# Reading the interface of a minibinder for a TNase-like protein

The target is a TNase-like domain-containing protein from Clostridium chromiireducens, possibly a single domain of it, and the binder is a 78-residue minibinder.

Target sequence: MYEDNNARSAVITNIVDGDTFEADVKLGYGVTVNLRFRIFGINTPEVFGPEKENGIISKEFVVEKFLNRTVTIVNKGLDSFRRNLADVYFDSNGVQASLGELLCTQGLAEHKSYK

Starting binder: EPGANVNFEGLSDGEARRVMAAYRRARRDLRNSRGLLVFLYADLKTVEPSRRDRLERLIRRVEDHAVALRAAIERMEQ

Structure prediction before any mutation:
Amino acid sequence: MYEDNNARSAVITNIVDGDTFEADVKLGYGVTVNLRFRIFGINTPEVFGPEKENGIISKEFVVEKFLNRTVTIVNKGLDSFRRNLADVYFDSNGVQASLGELLCTQGLAEHKSYK
Amino acid sequence: EPGANVNFEGLSDGEARRVMAAYRRARRDLRNSRGLLVFLYADLKTVEPSRRDRLERLIRRVEDHAVALRAAIERMEQ
């Protein structure tokens, strides 16, 4: 388990699209809350419009690999649209790996460019 | 050089730019799709039986996308 003040164990319960998901987050003391998160620092293609097919592929990849999976969420605060931003980590054969980096490595997401 | 094989015969400057942009996108997407398929084919070897249908559906979707991308690239290169 990743441990710092802002890290929480969570189970991913729904995939909205490749960079947006819902998870049951463990807050301690037996309390669990379902929250919606956007993966910090990346964009996946939209599941509508001209990039629809690429967006569907990114979403379905995340469904296949991460739906109902336990992950570690590090909350990064809110964006300008009040969405919860998160870094997401998972165990890959005993090594902590980043979901956002996995998506970028597989060509399923791009790192966000801030101007 | 990307786009060296693209046929611009009969195209305006605006049309040529649009074709080149579409060509670059299609090549990027095809490369990414092929890389993803290698990853997914490896997953298929060890997938739990209860998840096999979903993984096979994803593989088929990526394969079909790659076929469509290759066809589009070929049309732009003729």
């Amino acid at each position: 388990m990743y441990e710092d003040n802002n890290a929480r164990s969570a189970v991913i319960t729904n995939i909205v699209d490749g960079d947006t998901f819902e998870a049951d987050v463990k807050l301690g003391y037996g309390v669990t809350v379902n929250l919606r998160f956007r993966i910090f620092g990346i964009n996946t293609p939209e599941v509508f419009g001209p990039e629809k097919e690429n967006g569907i592929i990114s979403k379905e990849f995340v469904v296949e690999k991460f739906l109902n999976r336990t992950v570690t969420i590090v909350n990064k605060g809110l964006d300008s649209f009040r969405r919860n931003l998160a870094d997401v980590y998972f165990d890959s054969n005993g090594v902590q790996a980043s979901l956002g980096e996995l998506l970028c490595t597989q060509g399923l997401a791009e790192h966000k460019s801030y101007k | 050089e990307p786009g060296a094989n693209v046929n611009f015969e009969g195209l305006s400057d605006g049309e040529a730019r649009r074709v080149m942009a579409a060509y670059r996108r299609a090549r990027r997407d095809l490369r990414n799709s092929r890389g993803l398929l290698v990853f997914l084919y490896a997953d298929l070897k060890t997938v739990e039986p209860s998840r096999r249908d979903r993984l096979e559906r994803l593989i088929r979707r990526v394969e079909d996308h790659a076929v469509a991308l290759r066809a589009a690239i070929e049309r732009m290169e003729q």

The site is mostly helical. It offers the binder the target's hydrophobic I56, I57, F61 and L108, its acidic E53, E60, E64 and E110, its polar N54 and Q106, and its basic K65. Binder helix 1 presents residues including L36, F39, L40 and D43, while helix 2 presents L58, R61, V62 and H65, among others.

All structures and binding outcomes here are computed, with nothing measured in the laboratory. Each round makes one swap in the template, the best design so far, and is judged against it.

## Round 1: D43Y

What does a tyrosine do in place of the aspartate at binder position 43? D43Y is a far poorer predicted binder. In the template, D43 on helix 1 forms a salt bridge with the target's K65. The variant has no reliable placement on the target, so its contacts are unknown. Tyrosine removes the charge and adds a bulky ring, and this swap cannot separate those effects.

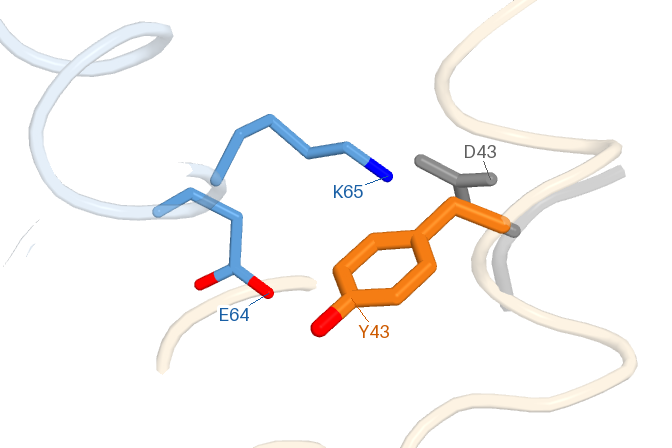
D43Y laid onto the template's pose near target E64 and K65, with the old side chain gray, the new one orange and target residues blue. Each close-up shows one of several predicted models, with close polar atoms joined by dashes; the text counts only contacts that most of the models share.

## Round 2: R61Q

Can glutamine stand in for the arginine at binder position 61? R61Q is predicted to bind much more weakly. From helix 2, R61 pairs with the target's E53 and E60 and lies against its I56 and I57. Glutamine is shorter and neutral, so it cannot form those salt bridges. That is a plausible cause, although the variant's position on the target is too uncertain to inspect.

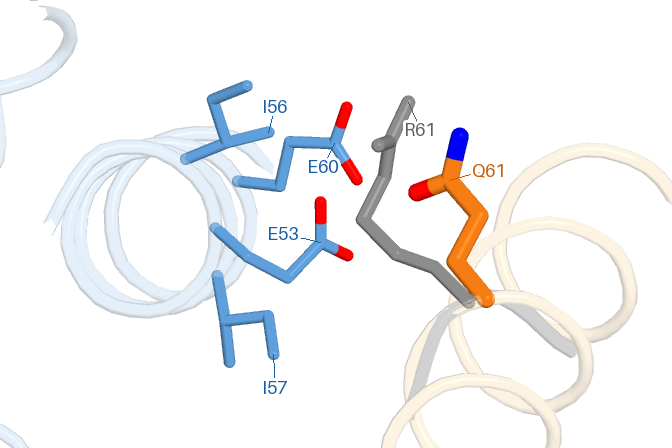
R61Q overlaid on the template's pose, with target E53, I56, I57 and E60.

## Round 3: D43T

How does a small, polar threonine fare at binder position 43? D43T is a much poorer predicted binder. It gives up the salt bridge to target K65, and no dependable pose emerges. Since threonine is compact, bulk alone cannot explain the results here. Its short, uncharged side chain probably makes an inadequate partner for the lysine.

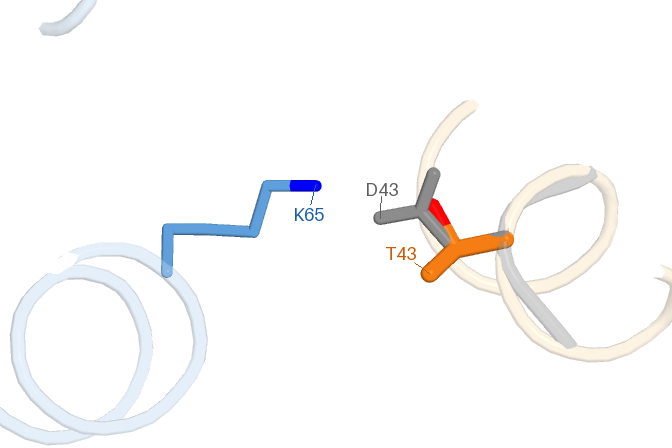
D43T superimposed on the template's pose beside target K65.

## Round 4: R61K

What if binder position 61 keeps its positive charge, as lysine? R61K is predicted to bind more weakly, though the drop is smaller than with glutamine. Its docking is again uncertain. Arginine's broad guanidinium group can share hydrogen bonds between target E53 and E60, which lysine's compact tip may struggle to do. Charge appears to be only part of the requirement.

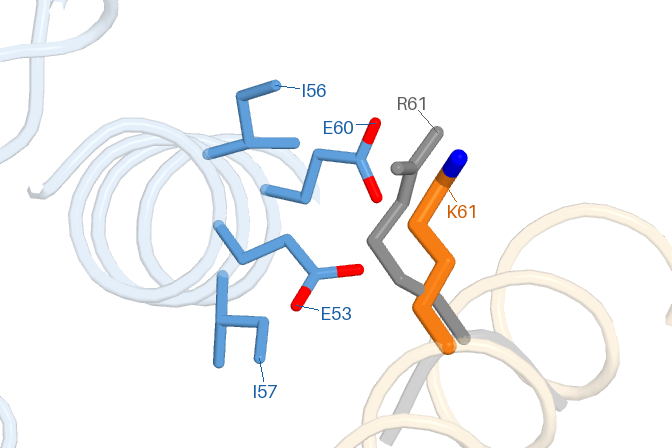
R61K with target E53, I56, I57 and E60.

## Round 5: D29N

What follows when the binder's D29, on helix 1, becomes an amide? D29N is a far better predicted binder and becomes the template. D29 makes a hydrogen bond to the target's N54, whereas N29 only grazes target E51 and N54, so new contacts do not explain the gain. A reasonable inference is that removing a negative charge eases repulsion from nearby target E51 while preserving a small, polar side chain.

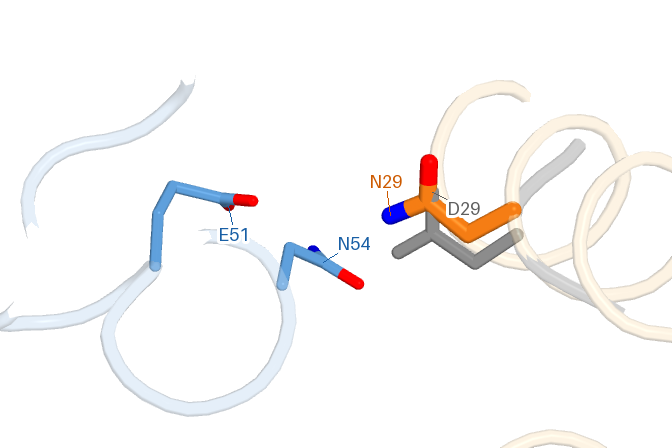
D29N beside target E51 and N54.

## Round 6: N32R

How does arginine do at binder position 32, a turn further along helix 1? N32R is a poorer predicted binder. N32 rests against the target's G107, and R32 keeps that contact while adding a salt bridge to target E110. The contacts therefore do not account for the decline. An exposed ion pair may simply fail to repay the cost of ordering a long, flexible side chain.

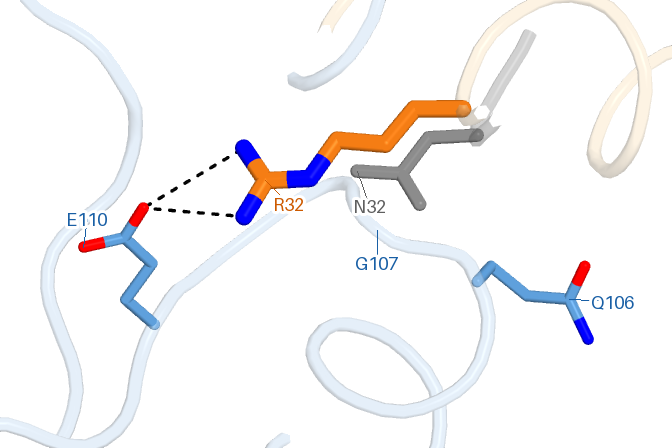
N32R with target Q106, G107 and E110.

## Round 7: L58R

What happens when arginine replaces the binder's L58 on helix 2? L58R is predicted to bind far more weakly. The leucine nestles against target E60 and F61, while the variant finds no trustworthy pose. Although acids lie nearby, this position belongs to the hydrophobic patch around target F61. A long, charged side chain probably disrupts the fit and is costly to bury.

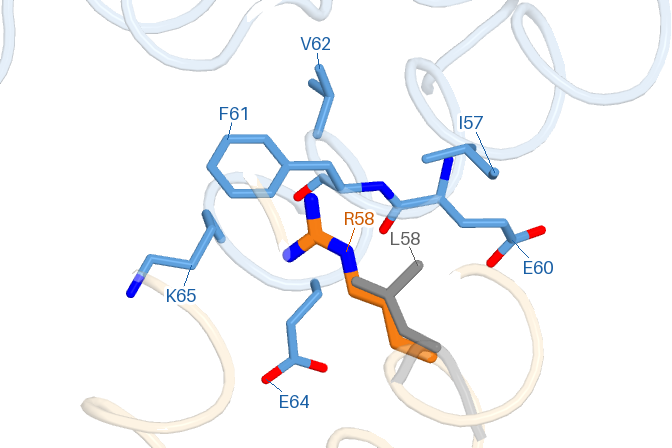
L58R placed on the template's pose among target I57, E60, F61, V62, E64 and K65.

## Round 8: R70K

Does it matter whether binder position 70 holds arginine or lysine? R70K is predicted to bind about as well as the template, which stays in place. Neither side chain, late in helix 2, makes lasting contact with the target. The same exchange that hurts at binder position 61 is tolerated here, presumably because it has no target partner to lose.

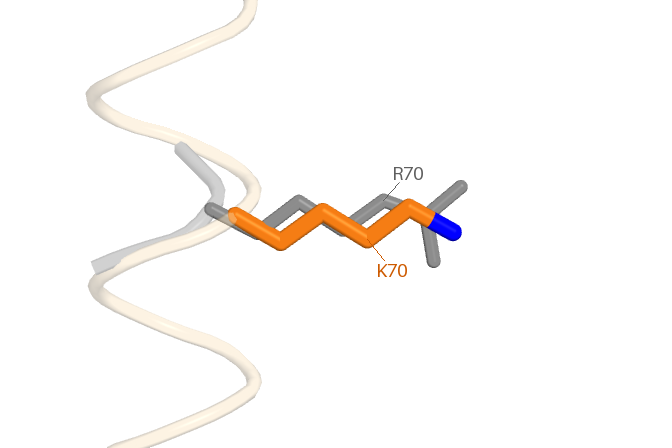
R70K, with no target residue near enough to draw.

## Round 9: F8L

What comes of trading the binder's F8 for leucine? F8L leaves predicted binding essentially unchanged and is not kept. This loop position stays off the interface with either residue. The target appears indifferent to which of these hydrophobic side chains sits there.

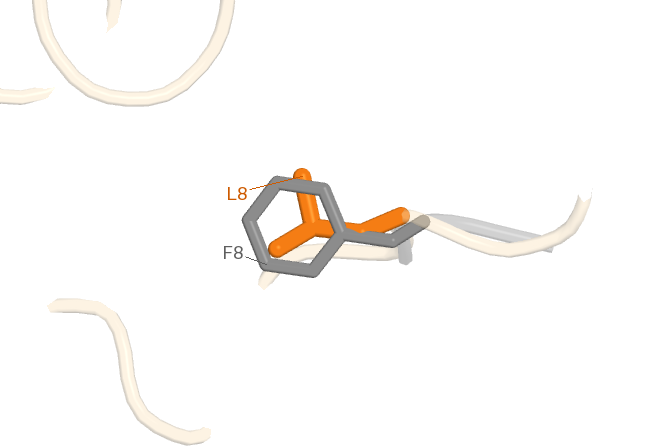
F8L, with no target residue in drawing range.

## Round 10: H65R

How does the design respond to arginine in place of the binder's H65? With H65R, it is predicted to bind more weakly. On helix 2, the histidine sits against target E53 and I57 and hydrogen-bonds to target N54. Arginine retains the N54 and I57 contacts but loses E53, despite their opposite charges. The compact ring seems to fit this spot better.

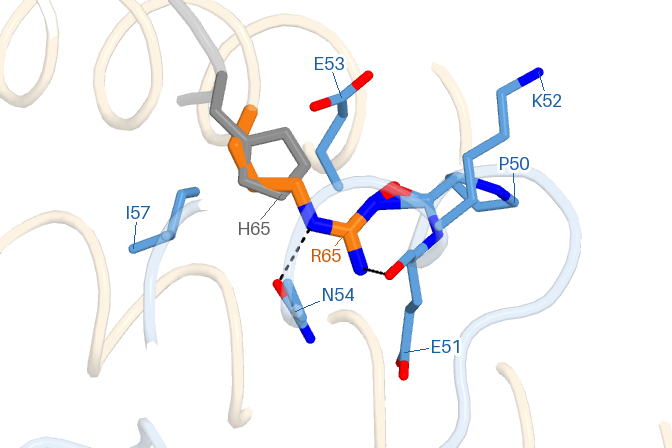
H65R with target P50, E51, K52, E53, N54 and I57.

## Round 11: N29L

What about a hydrophobic leucine at binder position 29? N29L is a far poorer predicted binder. The asparagine's light touch on target E51 and N54 disappears, and leucine finds no regular partner. Elsewhere, binder R25 gains a salt bridge to target E110, which hints at a shifted pose. Removing the original negative charge is evidently not enough: this position seems to favor a side chain that is polar as well as neutral.

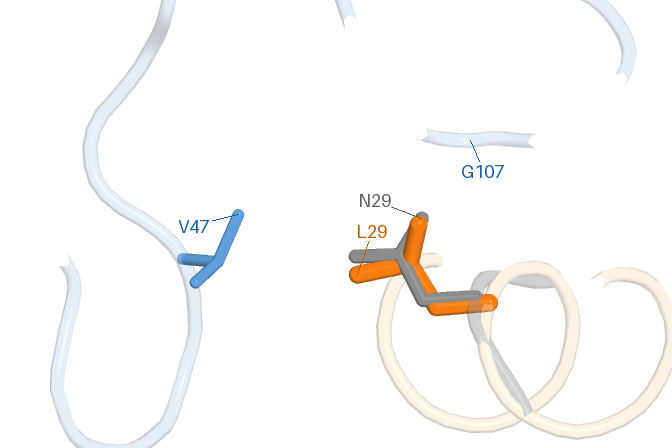
N29L with the earlier binder laid onto the new pose, showing target V47 and G107.

## Round 12: N32A

What does trimming the binder's N32 to alanine do? N32A is predicted to bind more weakly. Where asparagine fits against target G107, alanine only brushes target Q106 and G107, and binder L58 also loses its contact with target F61. The smaller residue may let the binder settle differently. With both arginine and alanine doing worse, asparagine's intermediate size looks well suited here.

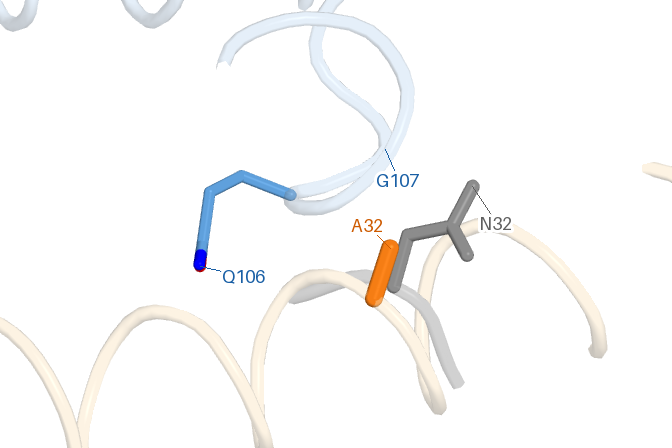
N32A next to target Q106 and G107.

## Round 13: D43E

What if the acid at binder position 43 grows by a methylene group? D43E is predicted to bind more tightly and becomes the template, joining D29N. Both aspartate and glutamate form a salt bridge with target K65, so the partner is unchanged. The extra reach and flexibility probably let glutamate meet the lysine with better geometry.

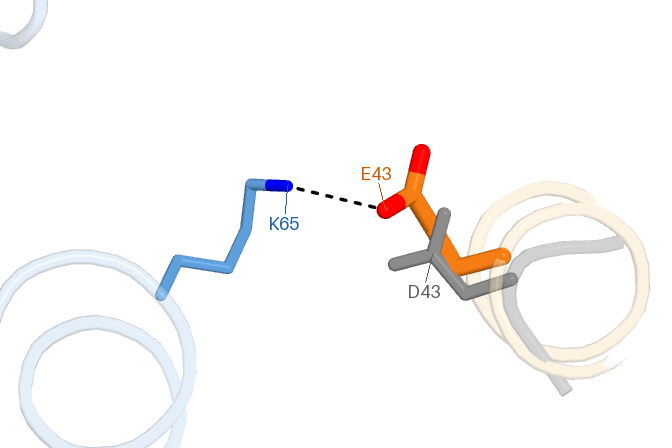
D43E beside target K65.

## Round 14: E43Q

Does binder position 43 need its charge at this length? E43Q is about equal to the template as a predicted binder, and E43 is retained. The salt bridge to target K65 becomes a hydrogen bond, while binder R51 comes close to the like-charged target R69. This refines the reading of the earlier rounds: reaching the lysine with a suitable polar group seems to matter more than formal charge.

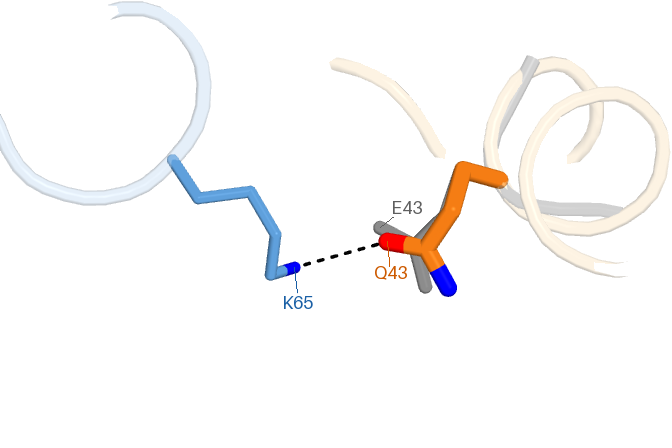
E43Q beside target K65.

## Round 15: G3P

What is the effect of proline in place of the binder's G3? G3P makes no appreciable difference to predicted binding, so the template stands. Proline restricts the backbone far more than glycine does, but neither engages the target from this loop near the N-terminus. Any stiffening there seems not to reach the interface.

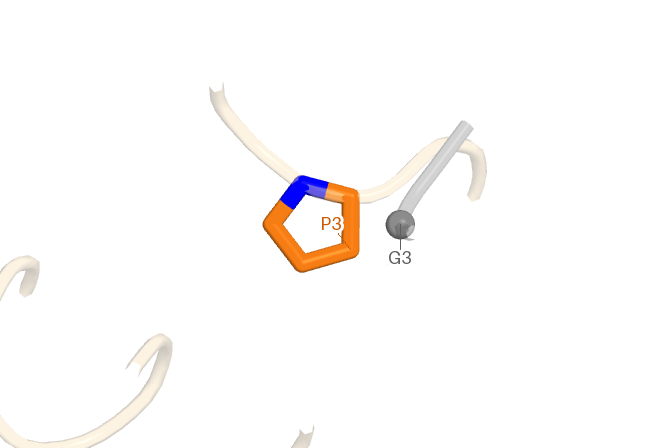
G3P, with no target residue close enough to show.

## Round 16: H65N

Can asparagine take over from the binder's H65? H65N is a poorer predicted binder. Like arginine, it preserves the hydrogen bond to target N54 and the contact with target I57, but no longer lies against target E53. A longer and a smaller replacement thus share the same loss, which suggests that the histidine ring contributes through shape as well as hydrogen bonding.

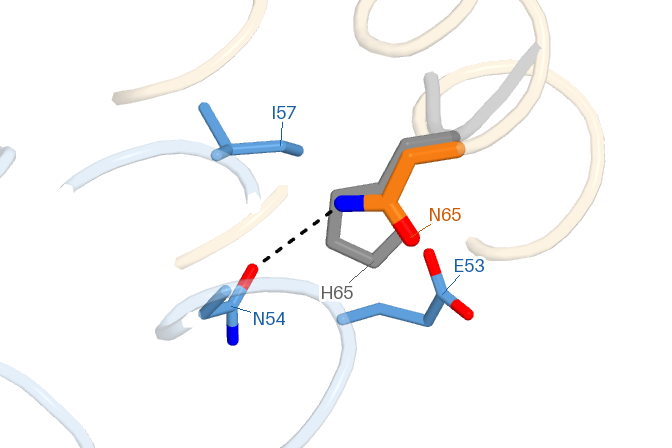
H65N with target E53, N54 and I57.

## Round 17: E43Y

How does tyrosine at binder position 43 fare in the current template? E43Y is predicted to bind much more weakly. The salt bridge to target K65 is gone, and the variant cannot be placed reliably, as in round 1. Because neutral glutamine is tolerated, lost charge is unlikely to be the whole cause. The rigid ring probably cannot present a polar group to the lysine as a flexible chain can.

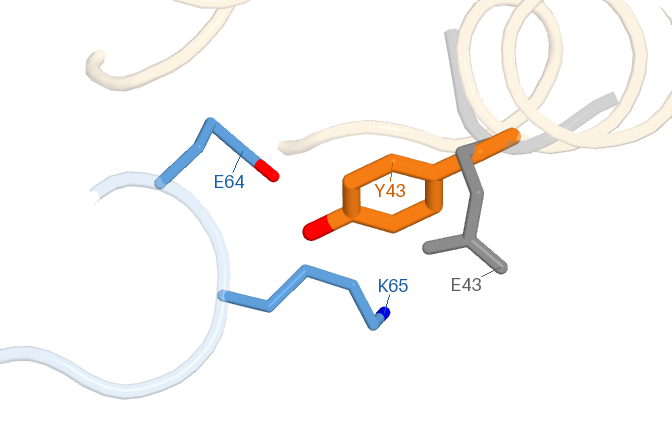
E43Y overlaid on the template's pose near target E64 and K65.

## Round 18: S33A

What changes when the binder's S33 becomes alanine? S33A is predicted to bind much as the template does and is not carried forward. Although it neighbors binder N32 on helix 1, neither serine nor alanine holds a contact with the target. Alanine generally favors helices, but any such benefit does not show in this prediction.

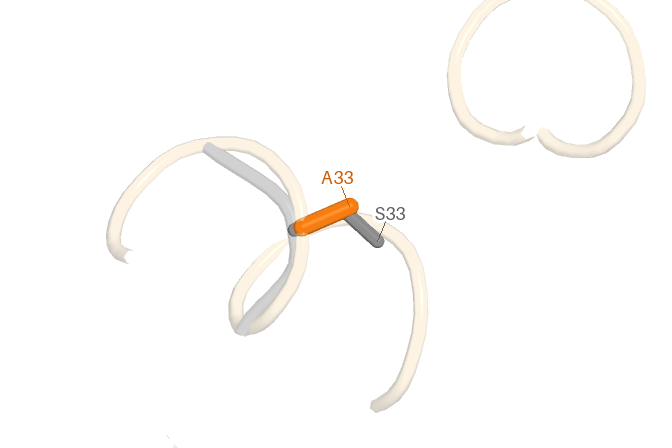
S33A, with no target residue near enough to appear.

## Round 19: R61F

How does an aromatic ring perform at binder position 61? R61F is predicted to bind more weakly. Phenylalanine still lies against target E53, I56 and I57, but it loses touch with target E60 and forms no salt bridges. Its hydrophobic contact may explain why the decline is less severe than the large one seen with glutamine on an earlier template. Of the residues tried, arginine seems to combine charge, reach and packing best.

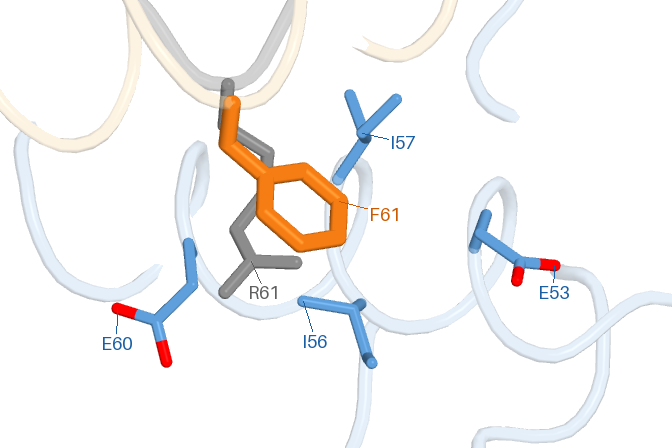
R61F with target E53, I56, I57 and E60.

## The resulting design

The best design overall is the template from round 13, carrying D29N + D43E. It is a far better predicted binder than the starting design, and its interface is modelled with confidence.

Final binder: EPGANVNFEGLSDGEARRVMAAYRRARRNLRNSRGLLVFLYAELKTVEPSRRDRLERLIRRVEDHAVALRAAIERMEQ

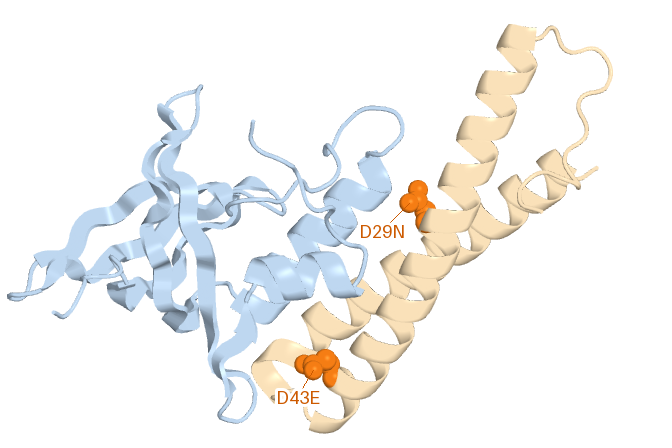
The whole final complex, with the target pale blue, the binder pale orange and the side chains that differ from the start as orange spheres.

## What this target wants from a binder

The predictions favor a hydrophobic center with well-fitted polar residues around it. Binder L36, F39, L40 and L58 gather around target F61, and binder V62 covers target I57. Of these, only L58 is varied, and the result argues against arginine there. In the final model, binder R25 and R51 also pair with target E51 and E64, respectively, though no swap tests them.

On binder helix 2, the predictions favor arginine at 61, spanning target E53 and E60, and histidine at 65, meeting target E53, N54 and I57. On helix 1, they favor glutamate or glutamine at 43 to reach target K65, asparagine at 32 against target G107, and a neutral, polar asparagine at 29 near target E51.

They disfavor tyrosine or threonine at binder position 43, aspartate or leucine at 29, and arginine at 32, 58 or 65, even with target acids close by. The swaps tried at binder positions 3, 8, 33 and 70, which lack stable target contacts, leave predicted binding about where it is.